# Substitutions in a nanobody against a phosphonate transporter

Target, phosphonate transporter (Pseudomonadota; possibly one domain of it): MQNISHALETLTNEQLNSLDFGVIGFDDEGMVKVYNAYESKVAGLSLESVIDADLFNSVAPCMNNFMVAQKIEDAIDESSELDEIMDYVLTLKMKPTRVKLRLLSSTQLTYSYVLILRS

Starting nanobody: QVQLQESGGGLVQPGGSLRLSCAASGLTDSINPMSWYRQAPGKERELVATTMNKSPTVQYADSVKGRFTISRDNAKNTVSLQMNSLKPEDTAVYYCNLYIVDLLNPAEYWGQGTQVTVSS

Backbone model:
């Protein structure tokens, strides 16, 4: 079983901060609850400014579209499972960056996740 | 492919010590927590201790804190569990677990298990 979402919810904050990709976890209302050090550094946003902020309207509006936000919102609304990897262009700080995103949502998880792998 | 090789189990008297070892082969340069779990008869498998290759942080189950020490040799990809002051309640099959925390290709591996029996 490929189970990265369960691994993410068992890691400590220090272990999450050791990962070499970005981790953003958020609740069903879209409020950020998990934000690891890798993402904080590359996005240039502090943990304090991001925790409890609206992910798709404030923290990462470049993902507020039908390819990312809508897919996750639909999975949450339908109580369905989502685990999808896609190529994406991230425009945080107005700098286009090619990434791979992994979108995770499940009724068995505390949060939904967007994982961000920068080349 | 990743393979895990456990060793070091056995029979020991209460208050004694054992050292378990788990060697991983086939690893890439991914972030990989390695853990010890145990399962006593009739009970669910439980986490005993965990560590990882890119952080000095270790975690222990409350029931073993102060008695067990997990350590990792990154050059050899080996994790060890030093078990001191053993109690009959520590009797279980101990499993080495490795999880590859990789965005594209995550994977989980388990060793075959090694029996630890604490009895007079």
């Amino acid at each position: 079983m490929q189970n990265i979402s369960h691994a993410l919810e068992t890691l400590t904050n220090e272990q999450l901060n050791s990962l070499d990709f970005g981790v953003i976890g958020f609740d069903d209302e879209g409020m950020v609850k998990v934000y690891n050090a890798y993402e904080s550094k590359v996005a240039g946003l502090s943990l304090e400014s991001v925790i409890d902020a609206d992910l798709f309207n404030s923290v990462a509006p470049c993902m507020n579209n039908f390819m990312v936000a809508q897919k996750i919102e639909d999975a949450i609304d339908e109580s369905s499972e989502l685990d999808e990897i896609m190529d994406y262009v991230l425009t945080l700080k107005m700098k286009p960056t090619r990434v791979k995103l992994r979108l995770l949502s499940s009724t068995q998880l505390t949060y939904s996740y967007v994982l961000i792998l920068r080349s | 492919q990743v393979q895990l090789q456990e060793s070091g189990g056995g029979l020991v008297q209460p208050g004694g010590s054992l050292r378990l070892s788990c060697a991983a082969s086939g690893l890439t340069d991914s972030i990989n927590p390695m853990s010890w779990y145990r399962q006593a008869p009739g009970k669910e498998r439980e986490l005993v201790a965990t560590t990882m290759n890119k952080s000095p942080t270790v975690q222990y189950a409350d029931s073993v804190k102060g008695r067990f020490t997990i350590s990792r040799d990154n050059a050899k990809n080996t994790v060890s569990l030093q078990m001191n002051s053993l109690k009959p309640e520590d009797t279980a099959v101990y499993y080495c677990n490795l999880y590859i925390v990789d965005l594209l290709n995550p994977a989980e591996y388990w060793g075959q298990g090694t029996q630890v029996t604490v009895s007079s």

Every structure and every effect on binding described here is computed by a prediction model, not measured in a laboratory, so whether any of these designs really binds is unknown. Residues are counted straight along each chain as shown, not by an antibody numbering scheme.

## A107F

Does binding survive A107F intact? The binder's A107 sits in CDR3 and makes no steady contact with the target in the parent, which here is the starting nanobody.

No, the model predicts that it weakens. F107 has no reliably modelled position, so its contacts can't be read. A phenylalanine is far bulkier than an alanine, and this stretch of the loop may lack room for it. The parent stays as it was.

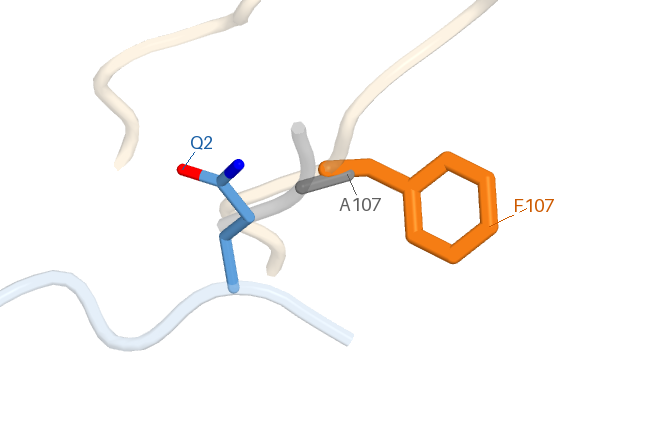
Close-up of A107F near target residue Q2, with the old side chain gray, the new one orange and the target's residues blue. Here and below, any dashes link polar atoms that lie close in one sampled model; only those that persist from model to model count as bonds in the text.

## P106A

Would P106A help or hurt the interaction with the target? In the parent, the binder's P106, also in CDR3, rests against the target's I4, on a helix, and R102, on a strand.

Hurt, according to the prediction. A106 is not placed with any confidence. Alanine is smaller than proline, so a likely reason is that it covers less of I4 and R102. The parent is unchanged.

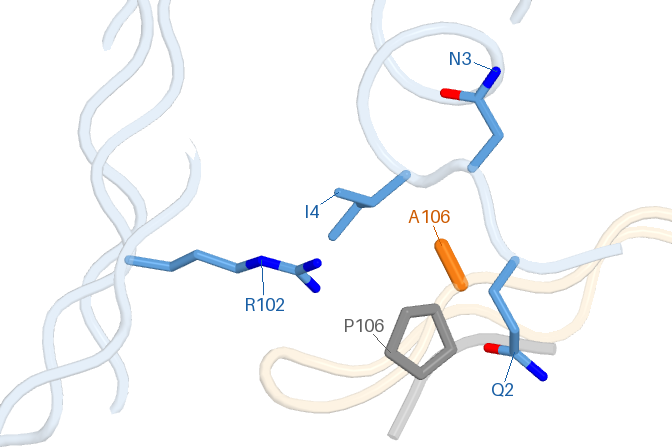
Close-up of P106A, with target residues Q2, N3, I4 and R102.

## Y99T and L103D

How would you classify the Y99T, L103D mutant: affinity-enhancing, affinity-reducing or neutral toward the target? Both positions are in CDR3. Y99 touches the target's A7. L103 lies among F21, R102, L115, I116 and L117, and its backbone hydrogen-bonds to R102.

Affinity-reducing, by prediction. Neither new side chain has a dependable position. L103D puts a negative charge where the neighbours are mostly nonpolar, which may be costly, but this pair can't show how the loss divides between the two substitutions. The parent remains the starting nanobody.

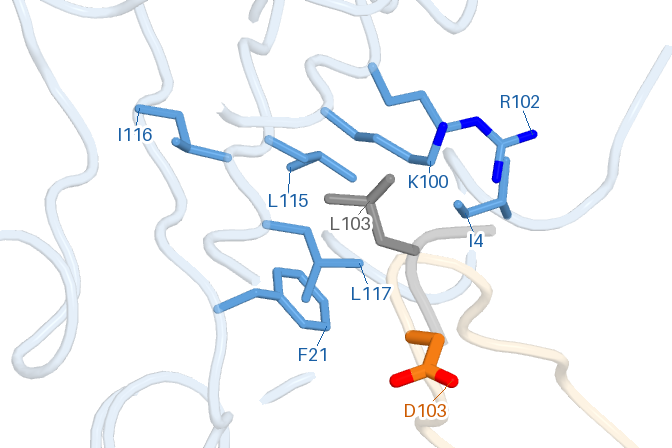
Close-up of L103D, with target residues I4, F21, K100, R102, L115, I116 and L117.

## I31P and T57D

What do I31P and T57D, made together, do to how well the binder recognises the target? I31, in CDR1, touches the target's L19. T57, in CDR2, contacts E14 on a helix and hydrogen-bonds to it.

Recognition improves in the prediction, by a plain margin. P31 still touches L19. D57 now hydrogen-bonds to T12 through its side chain and to Q15 through its backbone, while touching T12 and E14. Nearby, S55 meets Q15, and the side chain of Q59 hydrogen-bonds to the backbone of T10. The added polar contacts may outweigh having an acid near E14, though the pair leaves each substitution's share unknown. Both are carried forward, so the parent now has P31 and D57.

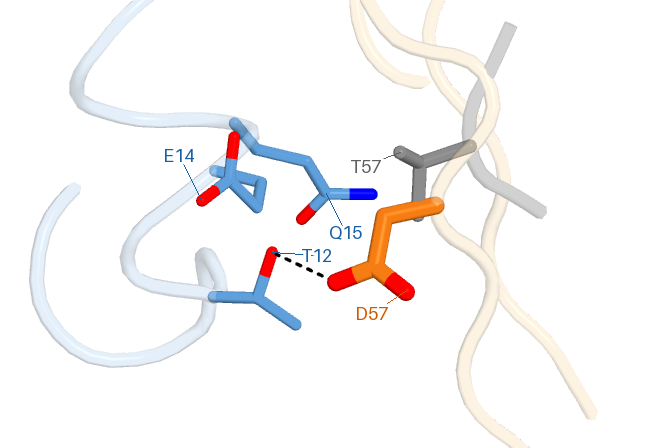
Close-up of T57D, with target residues T12, E14 and Q15.

## L103D

Does binding survive L103D intact when it is made alone in the new parent? L103 still sits against F21, R102, L115, I116 and L117, with its backbone bonded to R102.

No, it is predicted to weaken, and by a large margin. D103 can't be placed with confidence. With no second substitution to share the blame, the likeliest reason is the burden of a charged side chain among nonpolar neighbours; the nearby positive charge of R102 evidently doesn't make up for it in the model. The parent keeps its leucine.

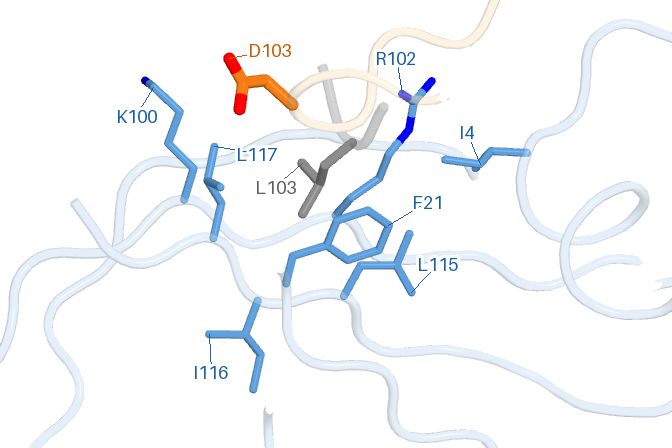
Close-up of L103D laid onto the earlier design's pose, with target residues I4, F21, K100, R102, L115, I116 and L117.

## S55D and D102R

Would S55D and D102R together help or hurt the interaction with the target? S55, in CDR2, touches the target's Q15. D102, in CDR3, has only loose contact with I4, F21 and the target's own R102.

Hurt, the model predicts. D55 now lies against E14, and the binder's R102 is only loosely near I4 and F21. D57 loses both its hydrogen bonds, to T12 and Q15, and P106 loses I4. One plausible cause is repulsion between D55 and E14, both acids, but the two substitutions aren't separated. The parent is kept.

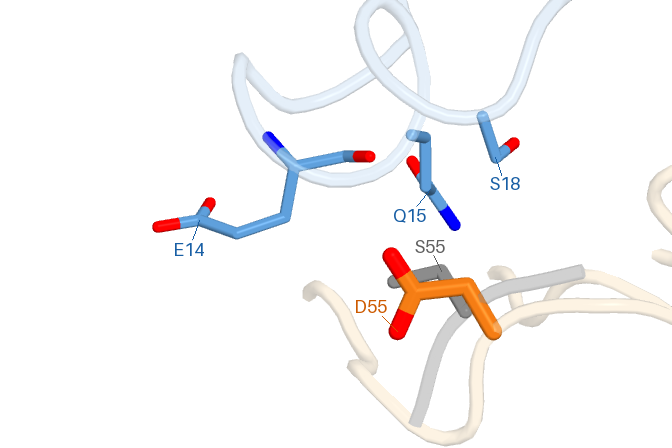
Close-up of S55D, with target residues E14, Q15 and S18.

## P33R and L103Y

Is the P33R, L103Y mutant affinity-enhancing, affinity-reducing or neutral toward the target? P33, in CDR1, touches L11 in a target loop. L103 holds its usual place among F21, R102, L115, I116 and L117.

Affinity-reducing, as predicted. Neither R33 nor Y103 settles into a trustworthy position. Arginine brings charge to a nonpolar contact and tyrosine brings bulk to a crowded one; either could matter, and the pair doesn't say which. The parent is unchanged.

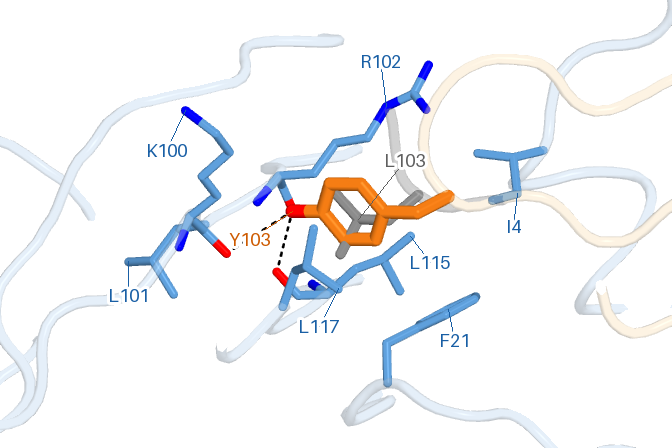
Close-up of L103Y, with target residues I4, F21, K100, L101, R102, L115 and L117.

## V101F

How does V101F affect the binder's recognition of the target? V101, in CDR3, touches L19 and F21, both in a target loop.

Recognition improves, by a plain margin in the prediction. F101 reaches I4, A7, L8 and L11 as well as L19 and F21. Elsewhere, P31 gains D20, M52 gains L11, and the side chain of Y99 hydrogen-bonds to the backbone of Q2. The larger aromatic side chain probably covers more of this nonpolar patch. F101 joins P31 and D57 in the parent.

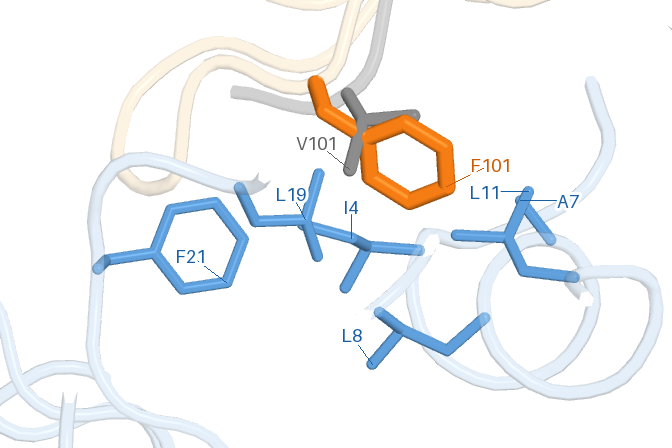
Close-up of V101F, with target residues I4, A7, L8, L11, L19 and F21.

## P33L

Does binding survive P33L intact? P33 touches the target's L11 in the parent.

Yes, and it is predicted to improve by a large margin. L33 keeps the same neighbour, L11. Around it, S55 and P56 now touch E14 and D57 touches Q15, while M52 loses L11 and both Y99 and F101 lose I4. Leucine suits a nonpolar neighbour, but proline already met it, so these contacts don't explain the size of the gain. L33 is carried forward, alongside P31, D57 and F101.

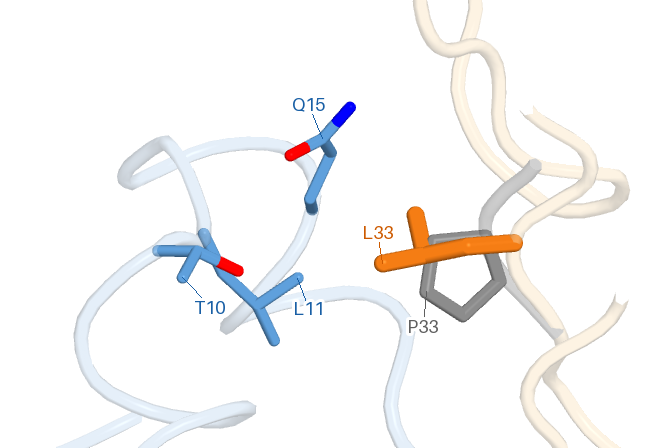
Close-up of P33L, with target residues T10, L11 and Q15.

## F101L

Would F101L help or hurt the interaction with the target? In the current parent, F101 touches A7, L8, L11 and L19.

Neither, really: the predicted binding is about the same. L101 keeps only L19 of those contacts. Leucine is still nonpolar, which may be enough to hold the position, though the lost contacts would have suggested a drop. The parent keeps F101.

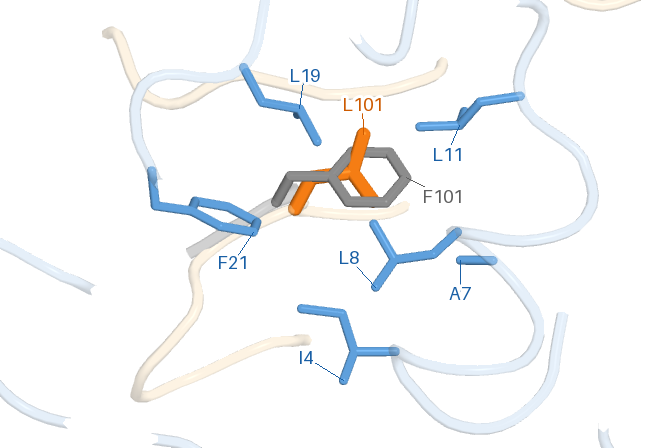
Close-up of F101L, with target residues I4, A7, L8, L11, L19 and F21.

## L104Q

Is the L104Q mutant affinity-enhancing, affinity-reducing or neutral toward the target? L104, in CDR3, touches I85, K100 and L117, all on target strands.

Neutral, by prediction. Q104 still touches K100 and L117 but lets go of I85. Glutamine is polar yet uncharged and close to leucine in size, which may be why the exchange costs so little. The parent keeps L104.

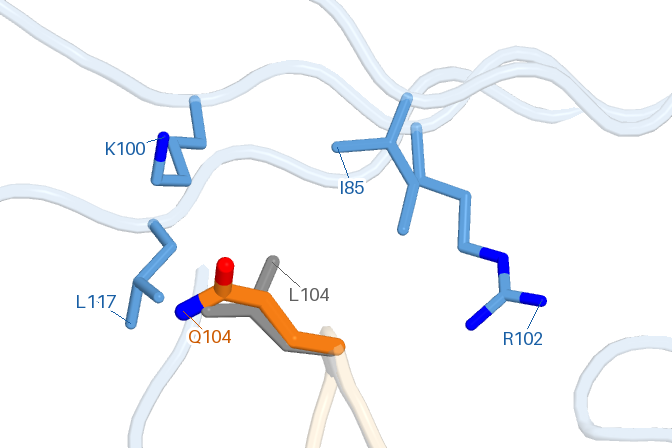
Close-up of L104Q, with target residues I85, K100, R102 and L117.

## S55F

How does S55F affect the binder's recognition of the target? S55, in CDR2, lies against E14 and Q15 on the target's helix.

Recognition suffers badly in the prediction. F55 still meets E14 but not Q15. P56 and D57 both lose E14, and the backbone hydrogen bond from D57 to Q15 disappears. The bulk of the aromatic ring probably disturbs its neighbours here. The parent keeps its serine.

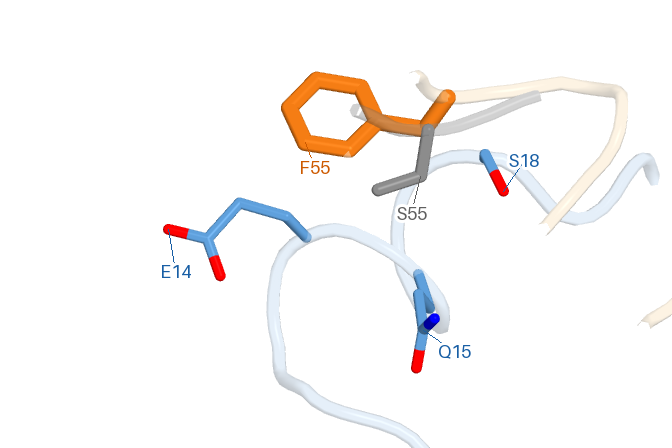
Close-up of S55F, with target residues E14, Q15 and S18.

## Y99S

Does binding survive Y99S intact? The side chain of Y99 hydrogen-bonds to the backbones of Q2 and I4, and it also touches Q2 and A7.

No, it is predicted to weaken. S99 makes no lasting contact with the target. P106 picks up R102, while P56 loses E14. Serine is much smaller than tyrosine, so it probably can't replace those contacts. The parent keeps Y99.

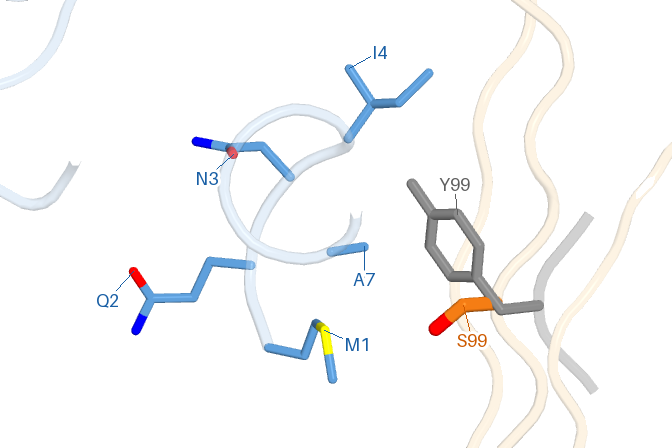
Close-up of Y99S, with target residues M1, Q2, N3, I4 and A7.

## S55G

Would S55G help or hurt the interaction with the target? S55 again starts out against E14 and Q15.

Hurt, in the model's estimate. G55 has no steady contact, P56 loses E14, and D57 loses its backbone hydrogen bond to Q15. Glycine has no side chain to offer the helix, which is the simplest explanation. The parent still has S55.

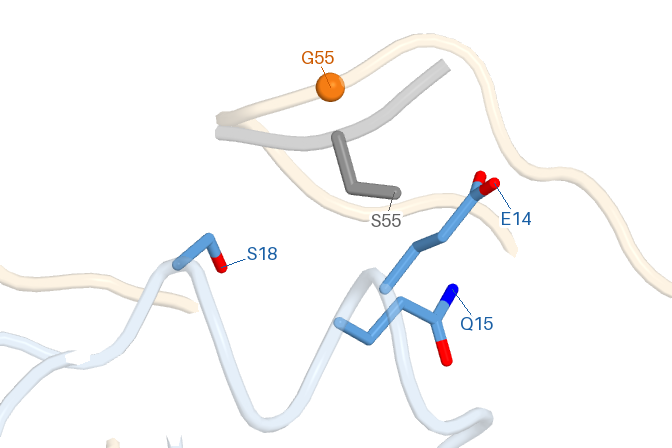
Close-up of S55G, with target residues E14, Q15 and S18.

## P31Y and Y99T

Is the P31Y, Y99T mutant affinity-enhancing, affinity-reducing or neutral toward the target? P31 touches L19 and D20. Y99 touches Q2 and A7 and hydrogen-bonds to the backbones of Q2 and I4.

Affinity-reducing, with a large predicted loss. Y31 actually gains: its side chain hydrogen-bonds to the backbone of S18, and it touches S18, L19 and D20. T99 keeps only A7. M52 gains L19, F101 gains I4 and P106 gains R102, whereas S55 loses E14, and D57 and Q59 lose contacts with Q15. The smaller threonine's missing hydrogen bonds may contribute, but the shares stay unresolved. The parent stands.

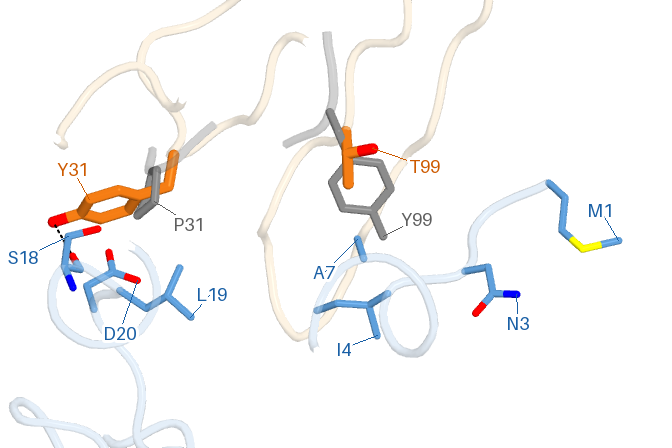
Close-up of P31Y and Y99T, with target residues M1, N3, I4, A7, S18, L19 and D20.

## M52Q and S55R

How do M52Q and S55R together affect the binder's recognition of the target? Both are in CDR2. M52 touches Q15, and S55 touches E14 and Q15.

Recognition suffers, and the predicted loss is large. Neither Q52 nor R55 has a dependable position, so the contacts offer no explanation. Arginine could in principle attract E14, but its size may be a problem where serine sat. The parent is unchanged.

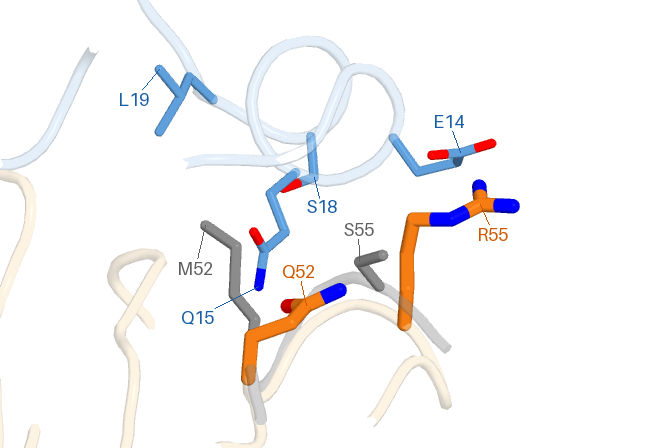
Close-up of S55R and M52Q, with target residues E14, Q15, S18 and L19.

## L103E and L104W

Does binding survive L103E and L104W intact? L103 lies among F21, R102, L115, I116 and L117, with its backbone bonded to R102. L104 touches I85, K100 and L117.

No, it is predicted to weaken greatly. W104 keeps all three of its neighbours, and F101 gains I4. E103 keeps only L117 and comes close to D20, another acid. That repulsion, in a largely nonpolar site, is a reasonable suspect, though the pair doesn't clear L104W. The parent keeps both leucines.

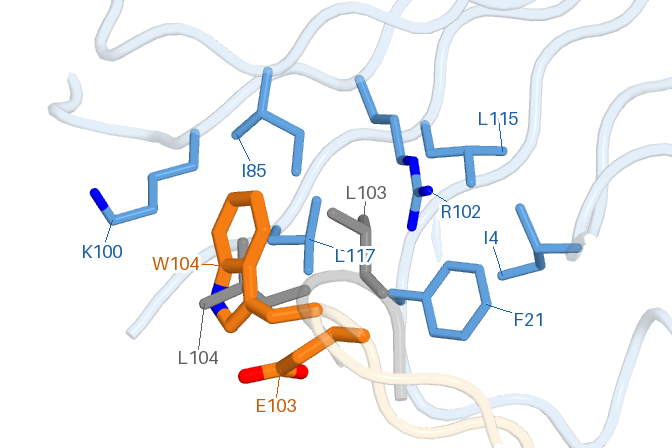
Close-up of L103E and L104W, with target residues I4, F21, I85, K100, R102, L115 and L117.

## L104E and P106L

Would L104E and P106L help or hurt the interaction with the target? L104 touches I85, K100 and L117, and P106 touches I4.

Hurt, and by a large predicted margin. E104 keeps only K100, while L106 touches I4 and R102. Y99 gains I4 and F101 gains F21, but S55 loses E14, E108 loses M1, and D57 loses its backbone bond to Q15 and ends up near the like-charged E14. A charge beside nonpolar I85 and L117 may be the trouble, but the two substitutions were not tested apart. The parent is kept.

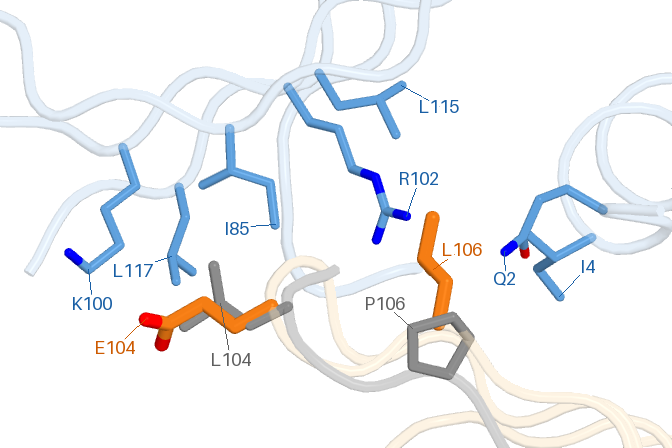
Close-up of L104E and P106L, with target residues Q2, I4, I85, K100, R102, L115 and L117.

## I31P, P33L, T57D and V101F together

Which design stands at the end? It is the parent carrying these four substitutions, and it is predicted to bind far better than the starting nanobody.

Final nanobody: QVQLQESGGGLVQPGGSLRLSCAASGLTDSPNLMSWYRQAPGKERELVATTMNKSPDVQYADSVKGRFTISRDNAKNTVSLQMNSLKPEDTAVYYCNLYIFDLLNPAEYWGQGTQVTVSS

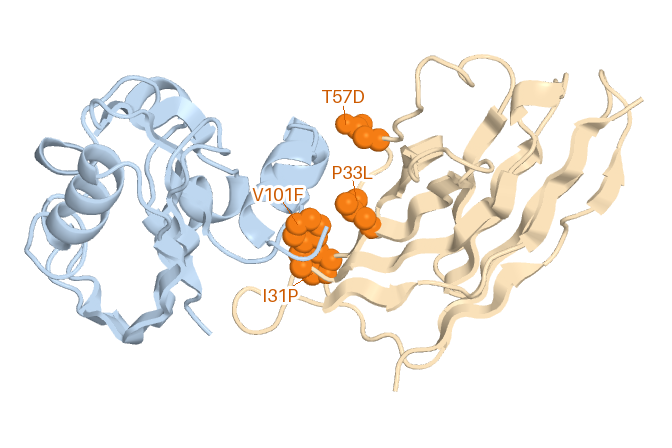
The whole final complex, target pale blue and binder pale orange, with the side chains that differ from the start as orange spheres.

## What does this target want from a binder?

The predictions favor a nonpolar CDR3 core. Position 103 wants leucine against F21, L115, I116 and L117: aspartate alone is predicted to be very costly, and glutamate and tyrosine also lose, though in company. Position 101 wants a nonpolar side chain, with phenylalanine better than valine and leucine about equal to phenylalanine. Position 104 is more forgiving, since glutamine is neutral there; glutamate and tryptophan appear only in losing pairs.

At the edge of that core, Y99 is worth keeping for its hydrogen bonds to the backbones of Q2 and I4. P106 is better than alanine, and A107 is better left small.

In CDR1, leucine at 33 is strongly favored beside L11. Proline at 31 arrives with aspartate at 57, so their shared gain can't be divided.

In CDR2, position 55 wants serine, small and polar, against E14 and Q15. Glycine and phenylalanine each lose alone, and aspartate and arginine lose in pairs. D57 adds polar contacts with T12 and Q15. M52 was changed only alongside S55, so its own weight is unknown.

What to avoid, then, is acid at 103, bulk at 55 or 107, and trimming Y99 down to a small side chain.